Target, a YdhG-like domain-containing protein from Actinomycetes: MPGELEAMLAGLEEPTRAAVVRVYDRARALVPDAVDGLGYGMPALVHRGRPLVAVRPAARHIGLYPFSPAAIDAVRPELVGFALSKGTVRFTPERPVPDDVLDRLLTVRRDEIECA

Starting nanobody, numbered sequentially along the chain: EVQLVESGGGVVQPGGSLRLSCAASGFTLSKAGTYWYRQAAGIERELIASIYRDGSISYVDSVKGRFTISRDNSENTMYLQMNSLRAEDTGLYYCARLQRTKGGGDGGNPGGYIYWGQGTLVTVSS

Backbone model:
């Protein structure tokens, strides 16, 4: 049966779908043991029972939710030009978070979970 | 008491080398991600090098091939070896660590913050 994350992705149009999938693909590469689940009611990747990352498309942007103010703070200087809101990084398919910045952000969140 | 104390900064000519140290007390460096940042005058701090909890290492492009981060767990000390220094490497260099706070997050999600040292000044001038 498809999970909630797979169902959400199936409902997206390009180029939004590709931009969302990219984030999850990199997160799975960094955290191979992560599984589909929920983070505060959102479809998310979950690592060791804690939400790792969720990506929520909206009408004019895509929200990247690492569930971690500390992870955002660690890479904040690399996020100049991205709107930040309530533990969220907003991006678009035309202006994605760069791969290396995304990886650093997600790795800080992974470490945060694994320190628990 | 948690402390991060940077040392090893100084004045060096372009092309020179410096080794920075970050001595930690009150916690174990290897139990979380640890980082080097730098701050030039009038600019926000930038992340330049990381050692993550699993020992993997990341560098930003501007320092790759010139800087080497390392950690000595027996001395609870992190290092930054800086080679081939350039004028644009001038700045205040901070070590930092991911620090967790128990019970700080709503709904039981672990909270955290980046804890900073006080910095050590590196000046690269001809």
């Amino acid at each position: 049966m498809p999970g909630e994350l797979e169902a959400m992705l199936a409902g997206l149009e390009e180029p939004t779908r590709a931009a969302v999938v990219r984030v999850y693909d990199r997160a799975r590469a960094l955290v191979p043991d992560a599984v589909d689940g929920l983070g505060y009611g959102m479809p998310a990747l979950v690592h060791r029972g804690r939400p790792l990352v969720a990506v929520r498309p909206a009408a004019r942007h895509i929200g990247l939710y690492p569930f971690s103010p500390a992870a955002i703070d660690a890479v904040r200087p690399e996020l100049v030009g991205f709107a930040l809101s309530k533990g969220t990084v907003r991006f678009t398919p035309e202006r994605p978070v760069p791969d290396d910045v995304l990886d650093r952000l997600l790795t800080v969140r992974r470490d945060e979970i694994e320190c628990a | 008491e948690v402390q991060l104390v940077e040392s090893g900064g100084g004045v060096v000519q372009p092309g020179g080398s410096l080794r920075l140290s970050c001595a930690a007390s009150g916690f174990t460096l290897s139990k979380a991600g640890t980082y080097w940042y730098r701050q030039a005058a009038g600019i926000e701090r930038e992340l330049i090098a990381s050692i993550y909890r699993d020992g993997s290492i990341s560098y930003v492009d501007s320092v790759k091939g010139r800087f080497t981060i390392s950690r000595d767990n027996s001395e609870n000390t992190m290092y930054l070896q800086m080679n081939s220094l350039r004028a644009e490497d001038t700045g205040l260099y901070y070590c930092a660590r991911l620090q967790r706070t128990k019970g700080g997050g709503d709904g039981g999600n672990p909270g955290g913050y980046i804890y900073w040292g006080q910095g050590t000044l590196v000046t690269v001038s001809s």

Every structure and effect described here comes from computational prediction of the complex, not from measurement.

## Variant 1: position 111

G to L at position 111, in CDR3, is predicted to diminish binding sharply. G111 only grazes target E112, and with leucine the nanobody cannot be placed reliably. That faint contact does not explain so large a loss in this background. The starting design remains the parent.

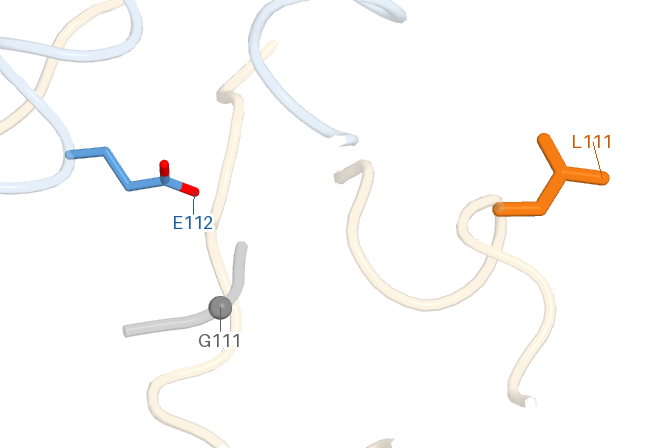
G to L at position 111 overlaid on the parent's pose, with the old residue in gray, the new one in orange and target E112 in blue. Dashes in these pictures mark polar contacts in a single prediction; the text follows the consensus of the predictions, so the two can differ.

## Variant 2: position 59

With Y to F at position 59, in CDR2, the nanobody is expected to be a much weaker binder. Y59 lightly contacts target R104, whereas the variant has no dependable binding pose. Only a hydroxyl is removed, so it may support the nanobody's own structure.

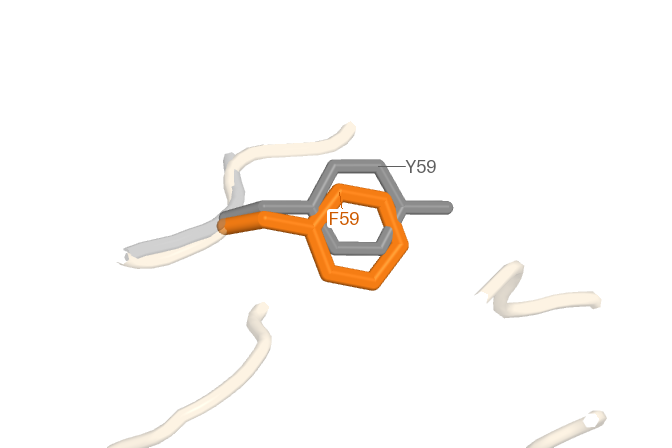
Y to F at position 59 overlaid on the parent's pose, with no target residue near enough to draw.

## Variant 3: position 33

G to A at position 33, in CDR1, is predicted to be strongly deleterious. The glycine just reaches target D111, and adding a methyl group leaves the complex uncertain. The site may lack room for a side chain or need a backbone conformation that favors glycine.

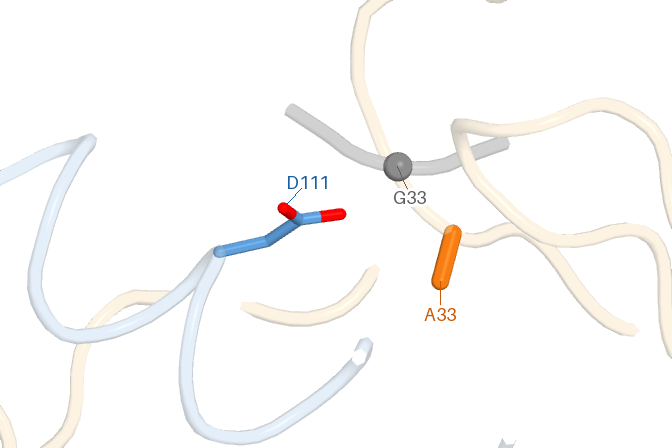
G to A at position 33, beside target D111.

## Variant 4: position 58

A large drop in binding is predicted for S to D at position 58, in CDR2. S58 hydrogen-bonds to target R104. Aspartate could in principle pair with that arginine, yet no convincing complex forms, suggesting that a complementary charge cannot replace the fit of the small hydroxyl.

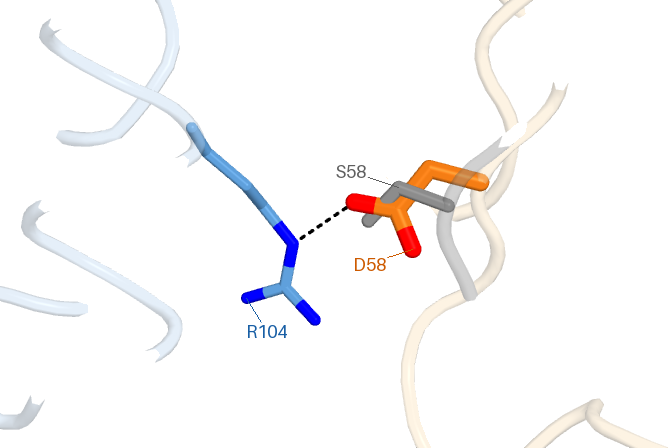
S to D at position 58, beside target R104.

## Variant 5: position 106

D to P at position 106, in CDR3, is predicted to boost binding. Where aspartate only brushes target Y40, proline rests against it and adds a backbone hydrogen bond, although binder I114 loses its packing with target A74. The nonpolar ring probably suits an aromatic neighbor better and may stiffen this glycine-rich loop. This variant becomes the parent.

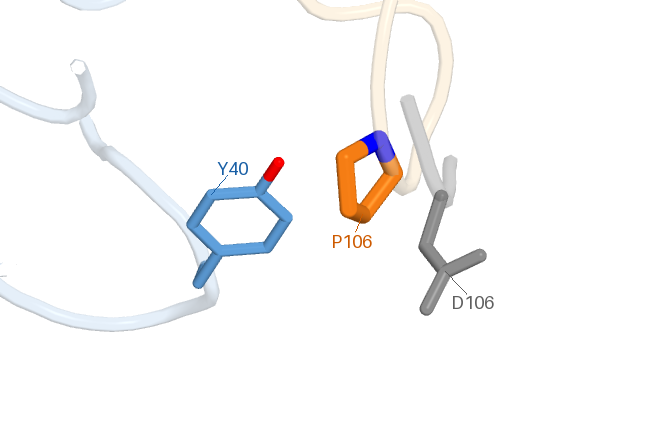
D to P at position 106, beside target Y40.

## Variant 6: position 111

G to L at position 111, now alongside P106, is predicted to be beneficial. Glycine skims only target E112, while leucine also lightly touches target F67, S68 and P69. Binder G108 and N109 gain hydrogen bonds to target R50 and Y40, respectively, and binder Y37 gains packing with target A74. The backbone bond from binder Y59 to target R104 is lost.

The contrast with variant 1 suggests that P106 arranges the loop so that leucine fits. The new parent carries both substitutions.

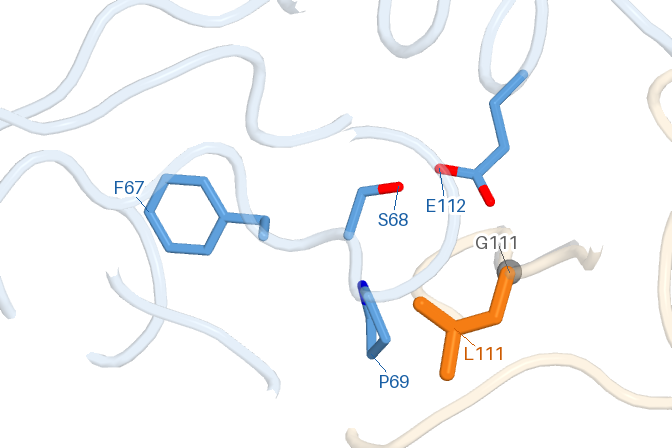
G to L at position 111, with target F67, S68, P69 and E112.

## Variant 7: position 109

N to G at position 109, in CDR3, is expected to give a weaker binder. The asparagine lies against target Y40 and hydrogen-bonds to the target's Y40, R109 and F67 backbone. Glycine keeps only a trace of the Y40 contact. Binder P106, G108 and P110 also lose interactions, so the asparagine appears to organize this stretch.

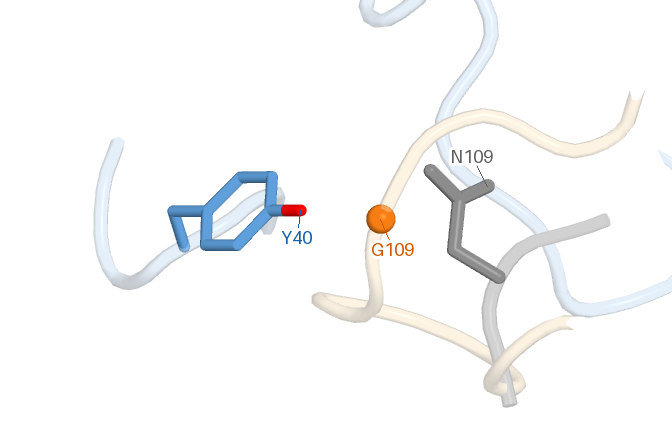
N to G at position 109 near target Y40, with the parent overlaid on the variant's pose.

## Variant 8: position 100

R to H at position 100, in CDR3, is predicted to diminish binding greatly. R100 lies along target C115 and hydrogen-bonds to its backbone, while the variant has no reliable placement. Histidine is probably too short to engage the end of this target helix in the same way.

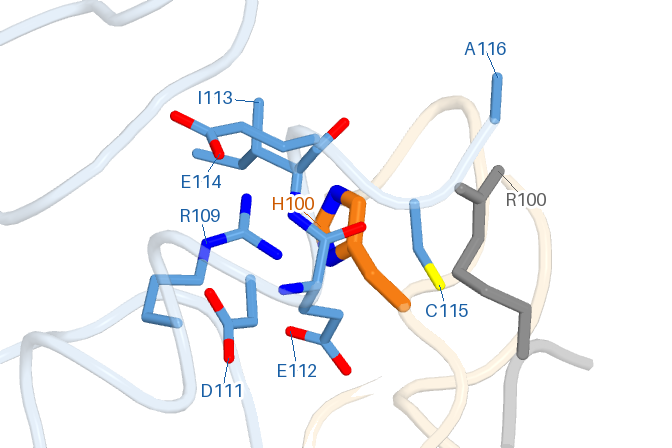
R to H at position 100 overlaid on the parent's pose, with target residues including E112, C115 and A116.

## Variant 9: position 53

A stronger binder is expected from R to L at position 53, in CDR2. Leucine retains the backbone hydrogen bond to target D111 and the packing against target D111 and E114. It gives up arginine's salt bridge and hydrogen bond with E114, but also removes a positive charge near target R48. Relief of that repulsion may outweigh the lost polar contacts. L53 joins P106 and L111 in the parent.

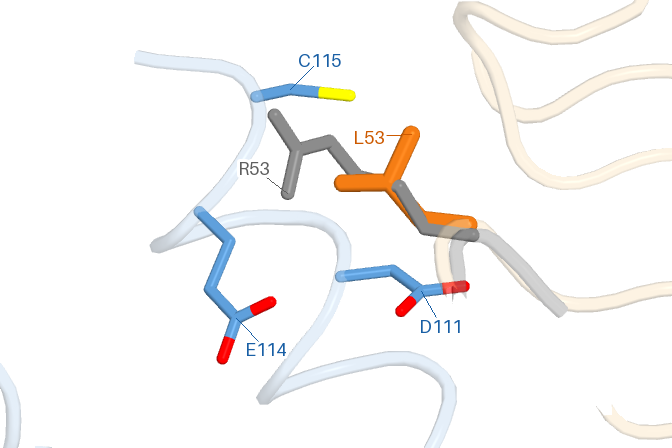
R to L at position 53, with target D111, E114 and C115.

## Variant 10: position 114

I to F at position 114, in CDR3, is predicted to be deleterious. Both side chains sit against target A74. Binder E44 gains contact with target P77, and binder Y113 with target P69 and A70, but binder R100, P106 and G108 lose interactions with target C115, Y40 and R50, respectively. The larger ring may nudge CDR3 away from more valuable contacts.

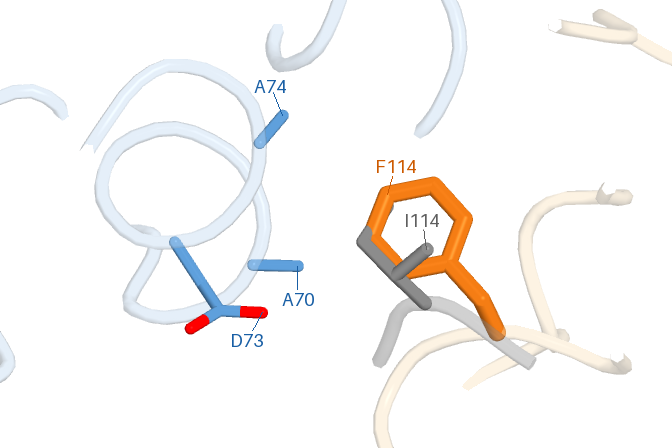
I to F at position 114, with target A70, D73 and A74.

## Variant 11: position 98

L to I at position 98, in CDR3, is expected to make a far weaker binder. L98 nestles among target V108, D111 and E112, and its isomer yields no well-defined complex. Branching next to the backbone likely spoils the fit against this helix, even at the same size.

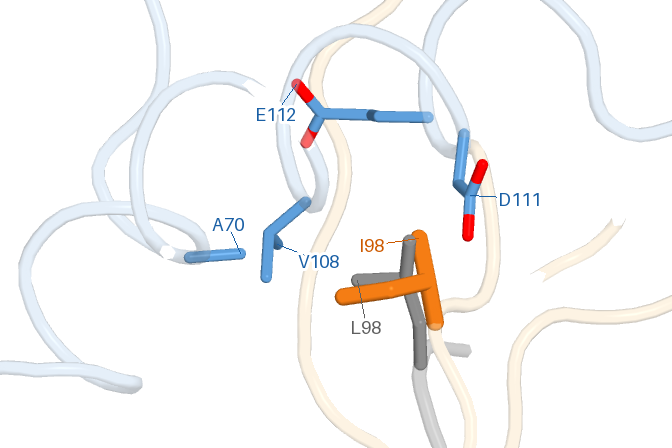
L to I at position 98, with target A70, V108, D111 and E112.

## Variant 12: position 52

Y to N at position 52, in CDR2, is predicted to diminish binding. Asparagine preserves tyrosine's contact with target T107, but binder Y35 no longer rests on target V108. The broad aromatic ring may help seat neighboring binder residues on the helix.

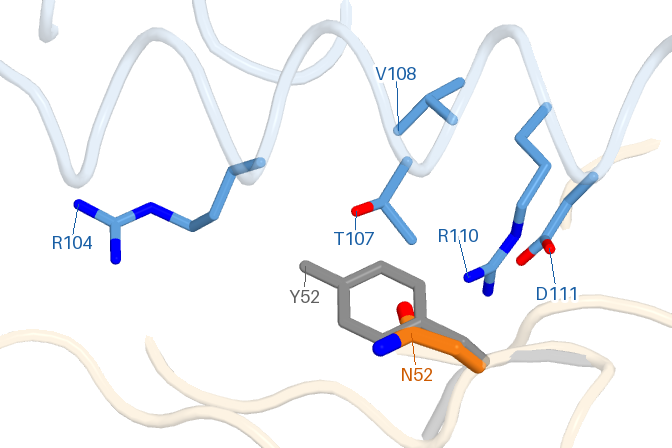
Y to N at position 52, with target R104, T107, V108, R110 and D111.

## Variant 13: position 52

For Y to R at position 52, the predicted effect is severely deleterious. The parent's tyrosine leans on target T107, whereas arginine leaves the binding mode unresolved. Besides removing the ring, it probably brings an unwelcome positive charge near target R104 and R110.

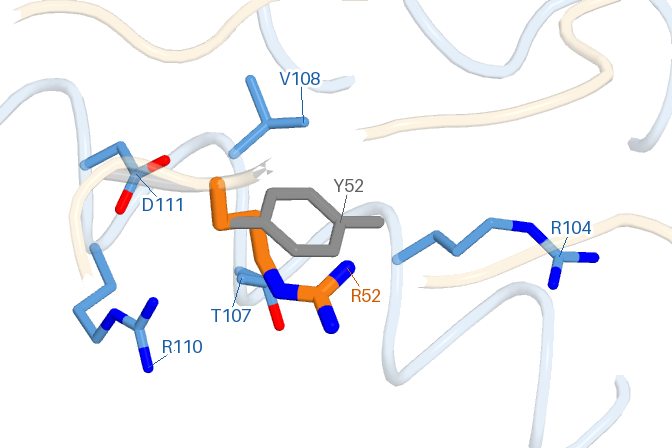
Y to R at position 52 overlaid on the parent's pose, with target R104, T107, V108, R110 and D111.

## Variant 14: position 112

G to P at position 112, in CDR3, is predicted to diminish binding steeply. The glycine backbone hydrogen-bonds to target E112, while proline merely presses against it, consistent with its lack of an amide hydrogen. The nanobody shifts, and binder R100, P106 and G108 lose interactions with target C115, Y40 and R50.

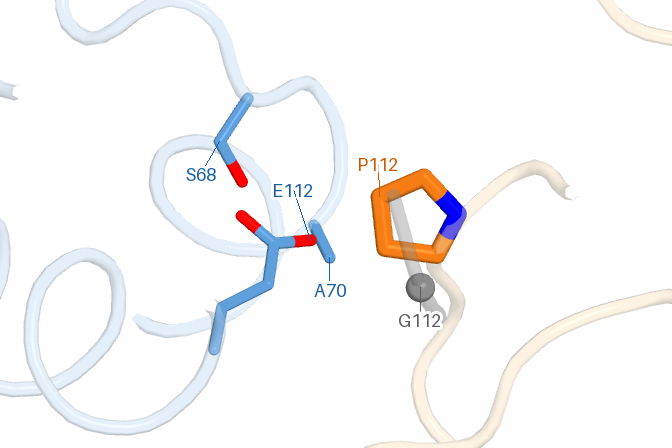
G to P at position 112, with target S68, A70 and E112.

## Variant 15: position 109

The variant with N to I at position 109 is expected to be a weaker binder. Asparagine's hydrogen bonds and its packing with target Y40 and P51 give way to a glancing contact with Y40. Binder P110 also loses interactions with target R109 and I113. As with glycine, the missing polar amide is the likely cause.

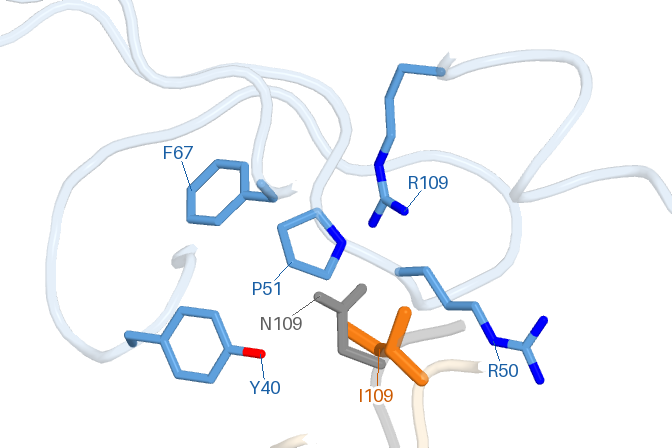
N to I at position 109, with target Y40, R50, P51, F67 and R109.

## Variant 16: position 98

L to V at position 98 is predicted to be highly deleterious. Unlike leucine, valine holds no consistent contact with target V108, D111 or E112. The nanobody moves, and binder R100, P106 and G108 again lose interactions. Together with the isoleucine result, this suggests a need for leucine's reach and its branch point farther from the backbone.

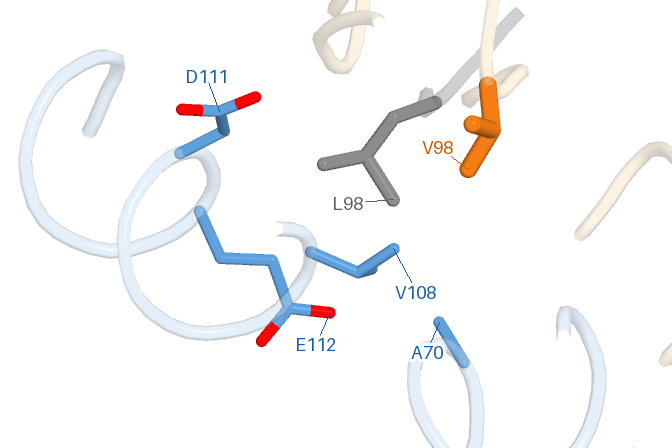
L to V at position 98, with target A70, V108, D111 and E112.

## Variant 17: position 111

Reverting L to G at position 111 is predicted to diminish binding. The light contacts with target F67, S68 and P69 disappear, leaving only E112, and binder N109 loses its hydrogen bond and packing with target Y40. With P106 present, leucine seems to act mainly by supporting the surrounding loop. The parent keeps L111.

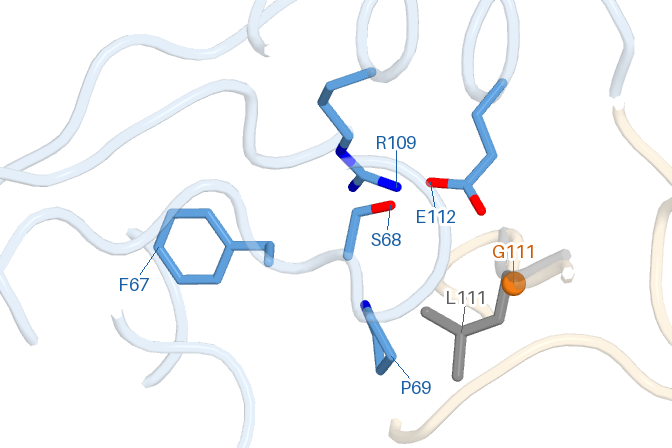
L to G at position 111, with target F67, S68, P69, R109 and E112.

## Best design

The best design is variant 9, which combines D to P at position 106, G to L at position 111 and R to L at position 53. It is expected to be a far stronger binder than the start, and its interface is predicted with confidence.

Its sequence: EVQLVESGGGVVQPGGSLRLSCAASGFTLSKAGTYWYRQAAGIERELIASIYLDGSISYVDSVKGRFTISRDNSENTMYLQMNSLRAEDTGLYYCARLQRTKGGGPGGNPLGYIYWGQGTLVTVSS

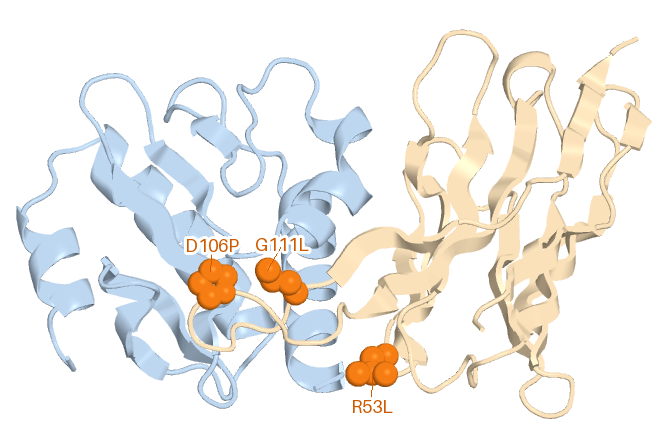
The whole final complex, with the target in pale blue, the binder in pale orange and the substituted L53, P106 and L111 side chains as orange spheres.

## What this target wants

Along the target helix from R104 to C115, the predictions favor closely fitted nonpolar side chains: binder L98 against V108, D111 and E112, binder Y35 on V108, binder Y52 on T107, and binder L53 against D111 and E114. Polar contacts surround them. Binder D54 pairs with target R110, the long binder R100 reaches the backbone at the helix end, and the binder G112 backbone bonds to target E112.

Around target Y40 and R50, they favor a CDR3 with proline at 106, a hydrogen-bonding asparagine at 109 and contacts from G108 and P110. Leucine at 111 helps only in the backgrounds containing P106. Binder Y37 and I114 cover target A74, with isoleucine preferred over phenylalanine at 114.

In the binder, the predictions argue against beta-branched residues at 98, proline at 112, histidine at 100, arginine at 52 or 53, and loss of the ring at 52 or the amide at 109. They also favor keeping G33, S58 and Y59, where even modest substitutions carry large predicted costs in the starting design.